User: The target is a NUDIX hydrolase from Streptomyces.

Target sequence: MSRAITRAGGHHVEVVAPDSPPLAVDDRGNALVTFVRGAEDKPPGDAPLPVALVALWHGSRVLMAFNRFRQAWELPGGRIDTGETARQAAVRELLEETSHVPHGQLCFVGFAGFTLAPDERAEYGALFTGQVADVSPLFRPNDEIAAIRWWDLRESLPGRLQPLDAHLAELSRNALTSTRHGTALGCRTS

Starting minibinder sequence: MEKIKVRVYFKSGRVVDMEIDPELLEAFKDLDKEPYEDEEGILVLEVKTFSPDDDDEEDSYANL

A model of the two together, with the target as the first chain:
């Protein structure tokens, strides 16, 4: 028995469950600790939801944006403004940062649960996904985004990649492929 | 199919110009903003928010 006093399964430690590994961590101490599916209008109530994120796909490649301030490749996204829904923020940020719009409306994937350094504060981000038929040639570097790239989730990107967002991109890919081929195209909320 | 010109103005002052197939206008439905046509035939979309974005620079995933 491993510290069997630690119980069958060995998980009677504190509420911060060290035996619940994060889904991803970055080099700044931030972590993606959970992913919550369900209704878009019913975010978890145990932390704020200040941010929306978009995984936009062209075939097997997801749109990544290089953020000038964080110096990393990230999914498009940003703060949800007062009076704005997460969905509205997702489309607005995607368009503003990258000059792209999805074909049709975005699909809701779920809520990403983060803990943020240095104080391990909890936040949620709403994750949306969608597709394009054509990539937009109109992107220009701006004061926030230095570059964009359509990434296949395998090749090395030049510079830092935000691993939390890479994991979210993977989750969004699984959501899209379940409907296949754009006919029923909706998202699955498995 | 003839593309349409769209110009989007953001609260930040950023302007995005694009040419899109008309069927892609559905994507703008999520913004809950009504576009209008200007004198040159360009479809204009003015996107604004209700909050002053620079009042509260609290740490969040969007800012970290």
């Amino acid at each position: 028995m491993s510290r069997a006093i630690t119980r069958a399964g060995g998980h009677h430690v504190e509420v911060v469950a060290p035996d619940s590994p994060p889904l991803a961590v970055d080099d700044r101490g931030n972590a993606l600790v959970t992913f919550v599916r369900g209704a878009e209008d019913k975010p978890p109530g145990d932390a704020p939801l200040p941010v929306a994120l978009v995984a936009l796909w062209h075939g097997s490649r997801v749109l990544m944006a290089f953020n000038r301030f964080r110096q990393a490749w990230e999914l498009p996204g940003g703060r949800i403004d007062t009076g704005e829904t997460a969905r509205q923020a997702a489309v607005r940020e995607l368009l503003e940062e990258t000059s792209h719009v999805p074909h049709g409306q975005l699909c809701f994937v779920g809520f990403a649960g983060f803990t943020l350094a240095p104080d391990e504060r909890a936040e949620y981000g709403a994750l949306f996904t969608g597709q394009v038929a054509d990539v937009s040639p109109l992107f220009r570097p701006n004061d926030e985004i230095a570059a964009i790239r359509w990434w296949d989730l395998r090749e090395s990107l030049p510079g830092r990649l935000q691993p939390l967002d890479a994991h979210l991109a993977e989750l969004s890919r699984n959501a899209l492929t379940s409907t296949r081929h754009g006919t029923a195209l909706g998202c699955r909320t498995s | 199919m003839e593309k349409i010109k769209v110009r989007v103005y953001f609260k930040s002052g950023r302007v995005v110009d694009m040419e899109i197939d008309p069927e892609l206008l559905e994507a703008f439905k999520d913004l809950d903003k009504e576009p209008y046509e200007d004198e040159e035939g360009i479809l204009v979309l003015e996107v604004k928010t209700f909050s002053p974005d620079d009042d509260d620079e609290e740490d969040s995933y969007a800012n970290l």

Model: All the structures and binding outcomes discussed here are computational predictions, and none comes from an assay.

User: The first candidate makes the swaps D32E and Y61F in the binder. Is predicted binding lower or higher?

Model: Far lower, so the starting design remains the reference. The binder's Y61 lies against target F114, L116 and L164 and hydrogen-bonds to D165, while its D32 only grazes target Q88. The candidate has no reliable pose. Phenylalanine keeps the ring but lacks the hydroxyl, a plausible cause, though D32E cannot be cleared.

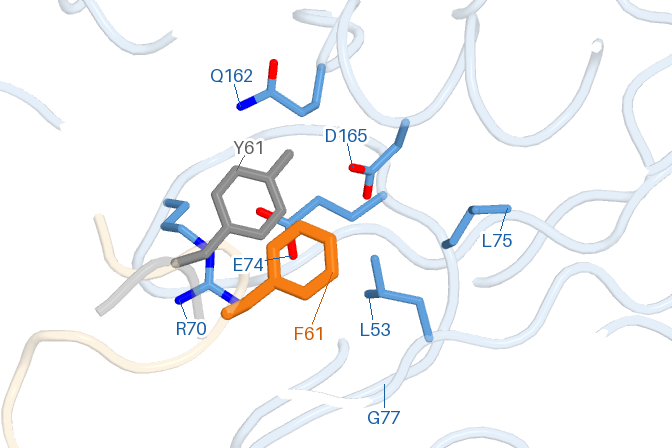
Y61F overlaid on the earlier pose near target R70, Q162 and D165, with the old side chain gray, the new one orange and target residues blue. The close-ups each come from a single predicted structure, whose polar contacts are dashed; the text follows the consensus of the predictions, so the two can differ.

User: How do E58I and A62T alter the interaction?

Model: It is predicted to be greatly diminished, with no trustworthy placement of the binder. In the reference, binder E58 just brushes target R79, and binder A62 nestles against target V51, G78 and R79. A branched threonine may fit poorly there, or losing a negative charge near arginine may matter. The pair cannot be separated.

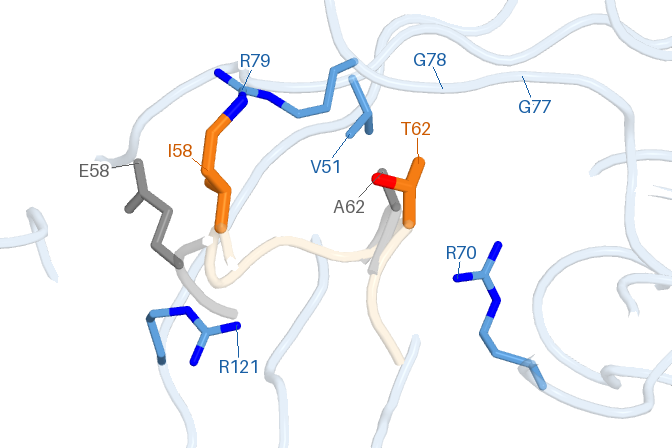
A62T and E58I near target V51, G78, R79 and R121.

User: Would the binder bind better or worse after E19R?

Model: Worse, by the prediction. Binder E19, on the second strand, makes only glancing contact with target L138, yet reversing its charge leaves the pose uncertain. The contacts do not explain this.

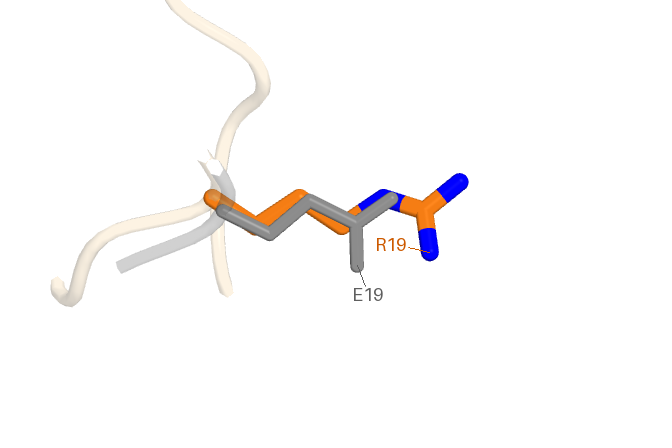
E19R, with no target residue close enough to draw.

User: Any binding penalty from L24Q?

Model: None; it is a large predicted bonus, and this candidate becomes the reference. L24, in the binder's first helix, rests on target H103. Glutamine keeps that contact, adds one with target V101 and hydrogen-bonds to the V101 backbone. Nearby, binder D21 and E23 gain hydrogen bonds to target H103 and G104, although binder S12 loses its bond to target E96. The likely lesson is that this target loop offers backbone groups that an amide can satisfy and leucine cannot.

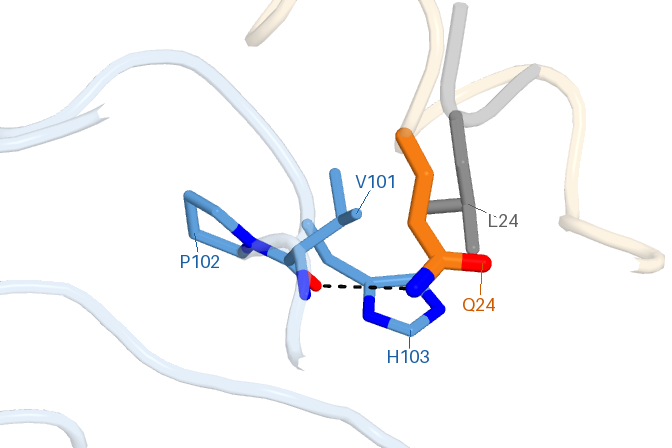
L24Q beside target V101, P102 and H103.

User: Does the binder bind the target better with S60T?

Model: No, the prediction is about the same, so the reference stands. S60, in the binder's tail, skims several target residues, including P50 and R121. Threonine, with its extra methyl, settles against P50, and binder Y61 adds contact with target Q162 and D165, without a clear benefit.

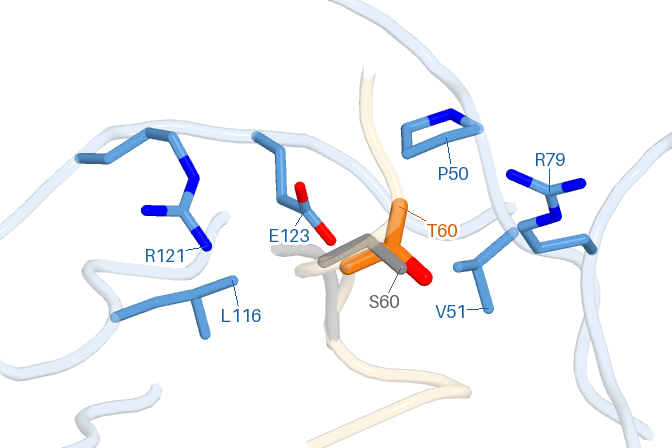
S60T among target P50, V51, R79 and R121.

User: Is binding expected to be lower or higher after Q24N?

Model: Much lower. Binder Q24 hydrogen-bonds to the backbone of target V101 and lies against H103, whereas the asparagine version finds no dependable pose. Asparagine carries the same amide on a chain one carbon shorter, which suggests that reach matters as well as polarity.

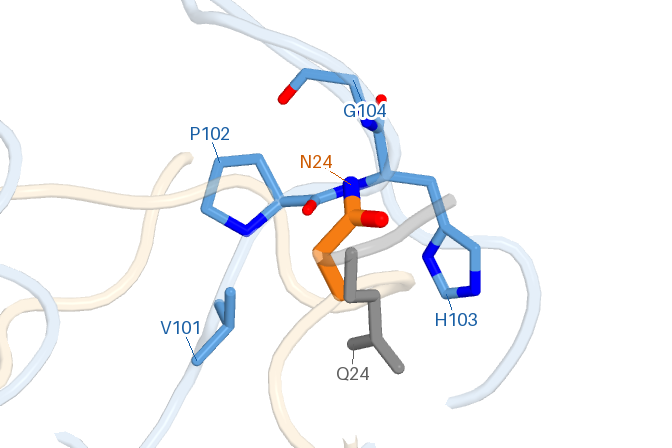
Q24N overlaid on the earlier pose, beside target V101 to G104.

User: What do D21S and D30N do to the interaction?

Model: They sharply diminish it in the model. Binder D21 hydrogen-bonds to target H103, though it sits near the like-charged D134; serine holds no lasting contact. Binder D30 forms a salt bridge with target R87 and a hydrogen bond to Q105; neutral asparagine loses both and makes a backbone hydrogen bond with target Q88 instead. Either loss could be responsible.

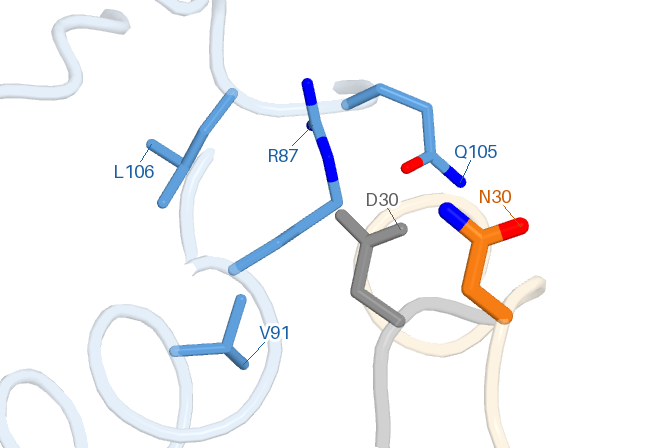
D30N near target R87, V91 and Q105.

User: Would it bind better or worse with Q24N, D32E and Y61M together?

Model: Far worse, the prediction says, and no pose is convincing. Binder Q24's bond to target V101 is again at stake, as is binder D32's light touch on target Q88. Methionine also lacks the ring and hydroxyl that binder Y61 presents to target F114 and D165. Since Q24N alone is already very damaging, this says little about the other swaps.

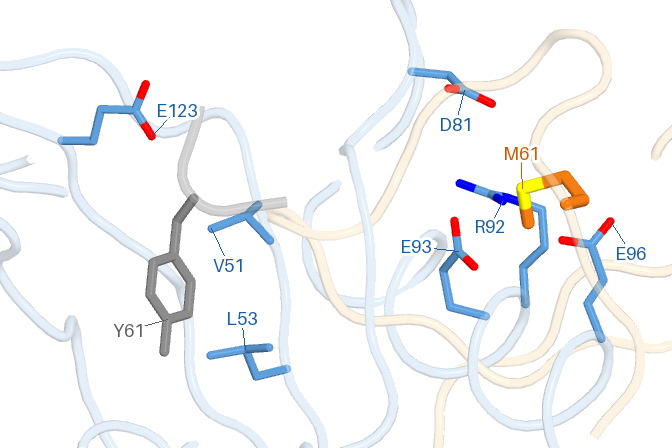
Y61M overlaid on the earlier pose, with target V51, L53 and E123 among the residues drawn.

User: Is there a binding penalty from M18L and F50Y?

Model: No, a predicted bonus, and both swaps enter the reference. On the binder's second strand, M18 touches target L95 and L138; leucine keeps L95 and trades L138 for S99 and V101. Binder F10 and S12 also regain contacts with target R92 and E96. Meanwhile, loop residue F50 of the binder contacts target D81 and T82, but tyrosine only grazes T82. The contacts point toward leucine, though this pair alone cannot establish that.

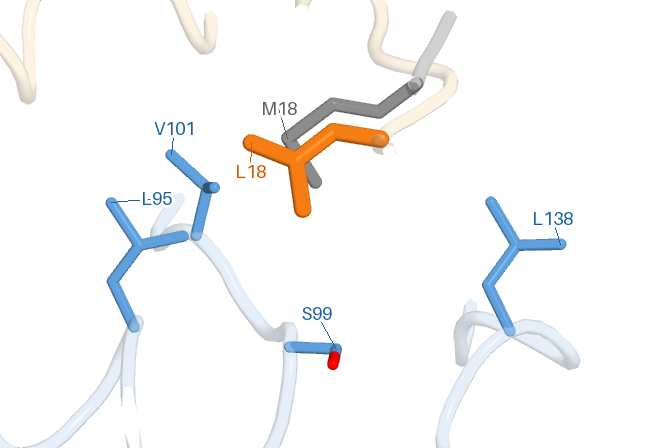
M18L among target L95, S99, V101 and L138.

User: Is binding any better with D54E?

Model: No, it is computed to be about the same, and the swap is not kept. Binder D54 has no persistent partner, and the longer glutamate just reaches target T82. Keeping the charge at such a peripheral loop position appears to change little.

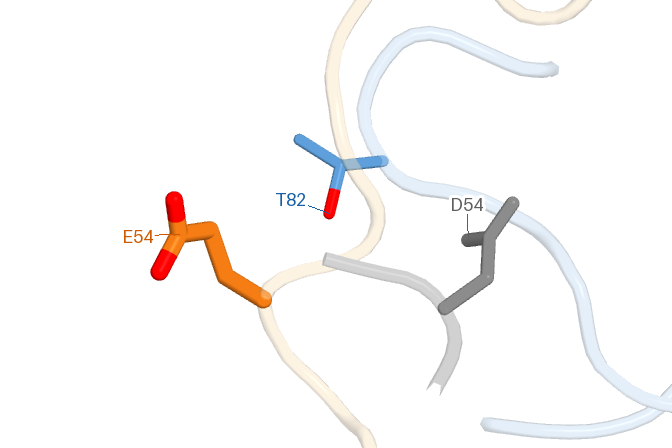
D54E near target T82, with the old binder overlaid on the new pose.

User: Is binding lower or higher after D32I, P52G and S60T?

Model: Lower, as modelled. Isoleucine gives up binder D32's faint contact with target Q88, and binder position 52 has no steady partner as either proline or glycine. Binder T60 meets target P50 and hydrogen-bonds to R79, but binder R14 loses its bond to the backbone of target E96. S60T alone is roughly neutral on the previous reference, so suspicion falls on the other swaps, perhaps through a changed loop shape.

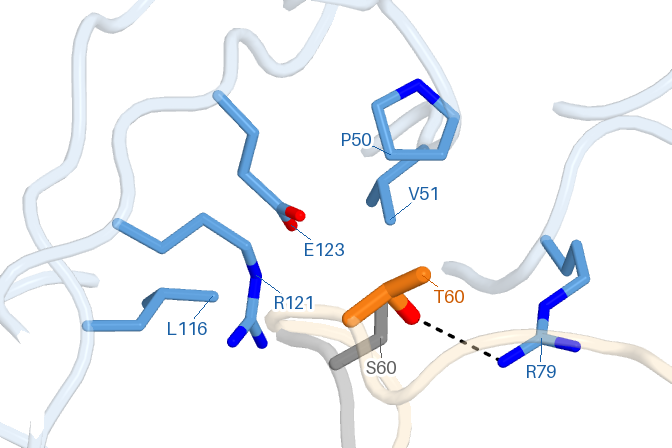
S60T near target P50, R79, L116 and E123.

User: How does L18M alter the interaction?

Model: It diminishes the predicted interaction. Methionine returns to target L95 and L138, abandoning S99 and V101, and binder F10 and S12 again lose their contacts with target R92 and E96. Because binder Y50 stays in place, this reversal isolates position 18 and supports leucine there. Its compact, branched shape probably seats the binder's sheet better against the target helix.

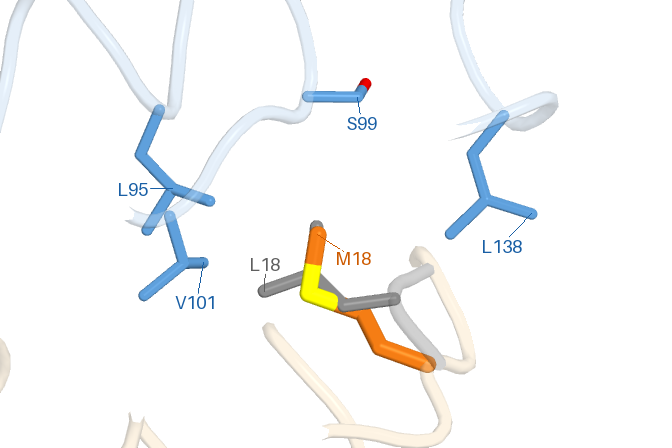
L18M among target L95, S99, V101 and L138.

User: Would the binder do better or worse after A62N?

Model: Neither; predicted binding is similar, and the reference keeps alanine. Binder A62 lies against target V51, G78 and R79, while asparagine touches target L53 and hydrogen-bonds to R70. The exchange seems even. It also shows that a larger side chain can fit, so size alone would not explain the earlier candidate with A62T.

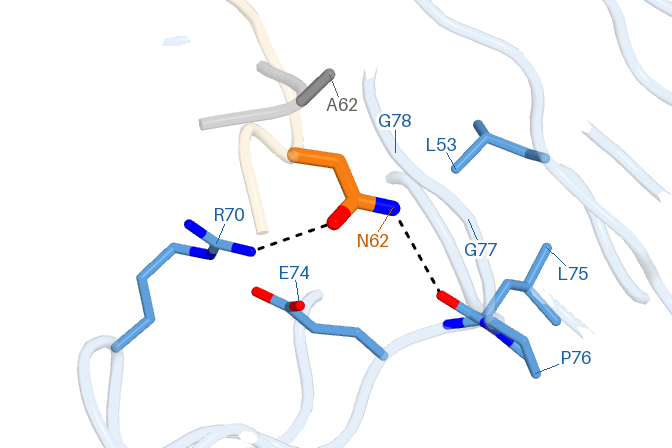
A62N near target L53, R70 and G78.

User: Any penalty from D17N, D59P and S60T?

Model: None; the prediction improves, and this candidate is the new reference. Binder position 17 grazes target L138 both before and after. Proline at binder position 59 retains the backbone hydrogen bond to target R121 and may stiffen the tail. Binder T60 turns serine's light touches into firmer contact with target P50 and V51, and binder T49 gains a hydrogen bond to target E84. The credit belongs to the set, especially as S60T alone shows no clear gain earlier.

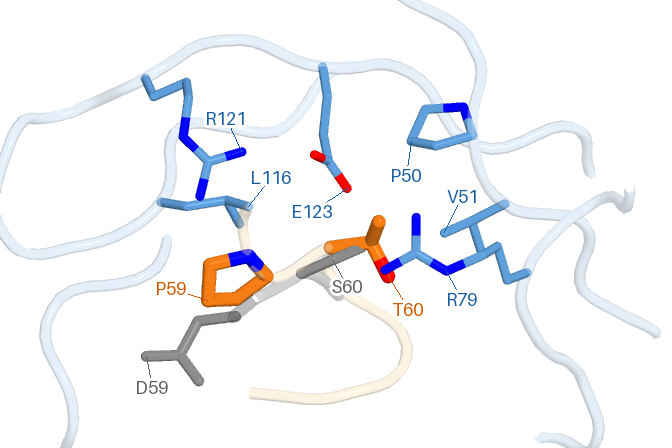
S60T and D59P near target P50, V51 and R121.

User: Does it bind better with A27R, L31I and P59A?

Model: No, far worse in the prediction. Binder A27 sits on target P102, and arginine extends across V101, G104 and Q105 too, but binder E23 and E26 lose their contacts with G104. Binder I31 still meets target V91 and R92, and binder A59 keeps the backbone bond to target R121. Arginine may crowd the target loop, or the tail may miss proline's rigidity; no swap is isolated.

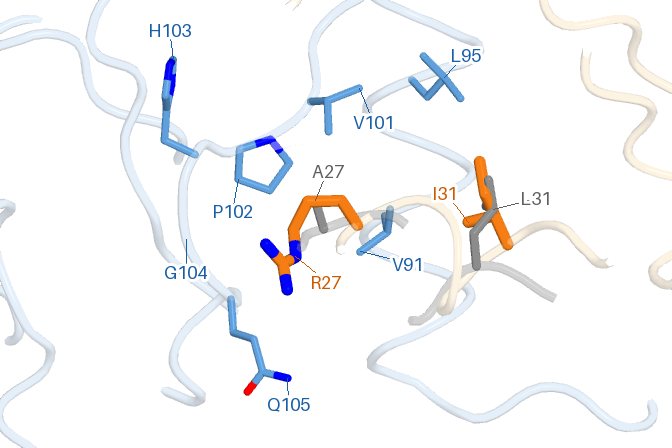
A27R and L31I near target V91, V101, P102 and Q105.

User: Is predicted binding lower or higher after F10G and S12N?

Model: Lower, so the reference holds. Binder F10 covers target R92, L95 and E96, whereas glycine scarcely reaches E96. Asparagine drops binder S12's hydrogen bond to E96, and binder V8 slips off target L95. Binder K11 gains a salt bridge with target D81, but apparently that cannot replace the ring's packing and serine's bond, whose separate contributions remain unknown.

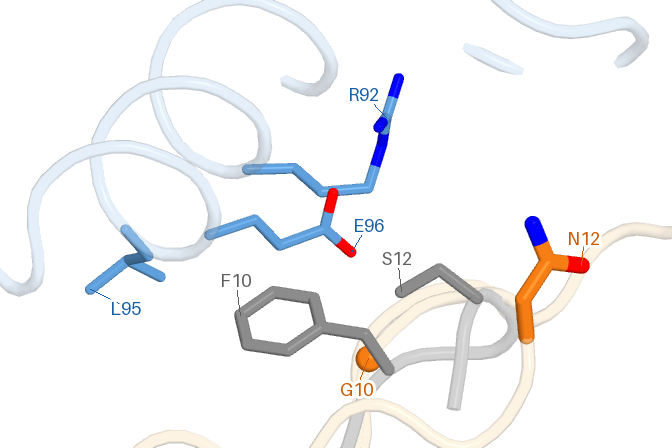
F10G and S12N beside target R92, L95 and E96.

User: Which design is best overall?

Model: The reference carrying D17N, M18L, L24Q, F50Y, D59P and S60T. It is predicted to bind far better than the start, with a confidently modelled interface.

Final sequence: MEKIKVRVYFKSGRVVNLEIDPEQLEAFKDLDKEPYEDEEGILVLEVKTYSPDDDDEEPTYANL

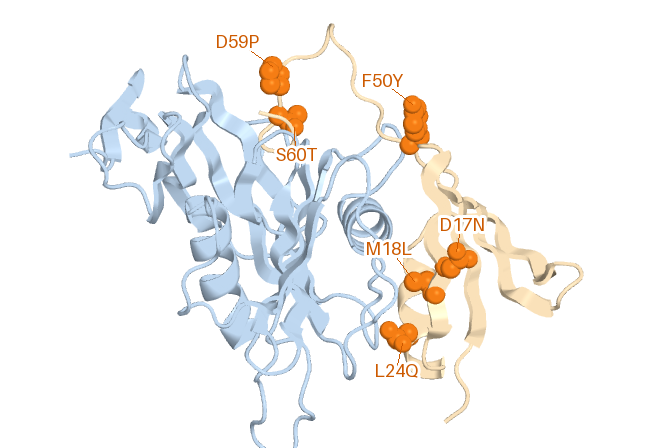
The whole final complex, with the target pale blue, the binder pale orange and side chains that differ from the start as orange spheres.

User: What does this target want from a binder?

Model: The predictions most clearly favor glutamine at binder position 24, long enough to hydrogen-bond to the backbone of target V101, and leucine at 18, against target L95 and S99.

Other preferences rest on contacts and grouped swaps, so they are less certain. The target helix around R92 to E96 appears to suit the binder's aromatic F10 and small, polar S12. Target H103 and R87 pair with binder aspartates at 21 and 30. In the binder's tail, Y61 offers a ring to target F114, L116 and L164 and a hydroxyl for D165, with P59 and T60 favored as a set alongside N17. Binder position 54 tolerates either acid, and 62 accepts alanine or asparagine.

The predictions argue against asparagine or leucine at binder position 24, methionine at 18 and arginine at 19. More tentatively, they discourage adding bulk at 27, removing the ring at 10 or the hydroxyl at 61, and neutralizing the aspartates at 21 and 30.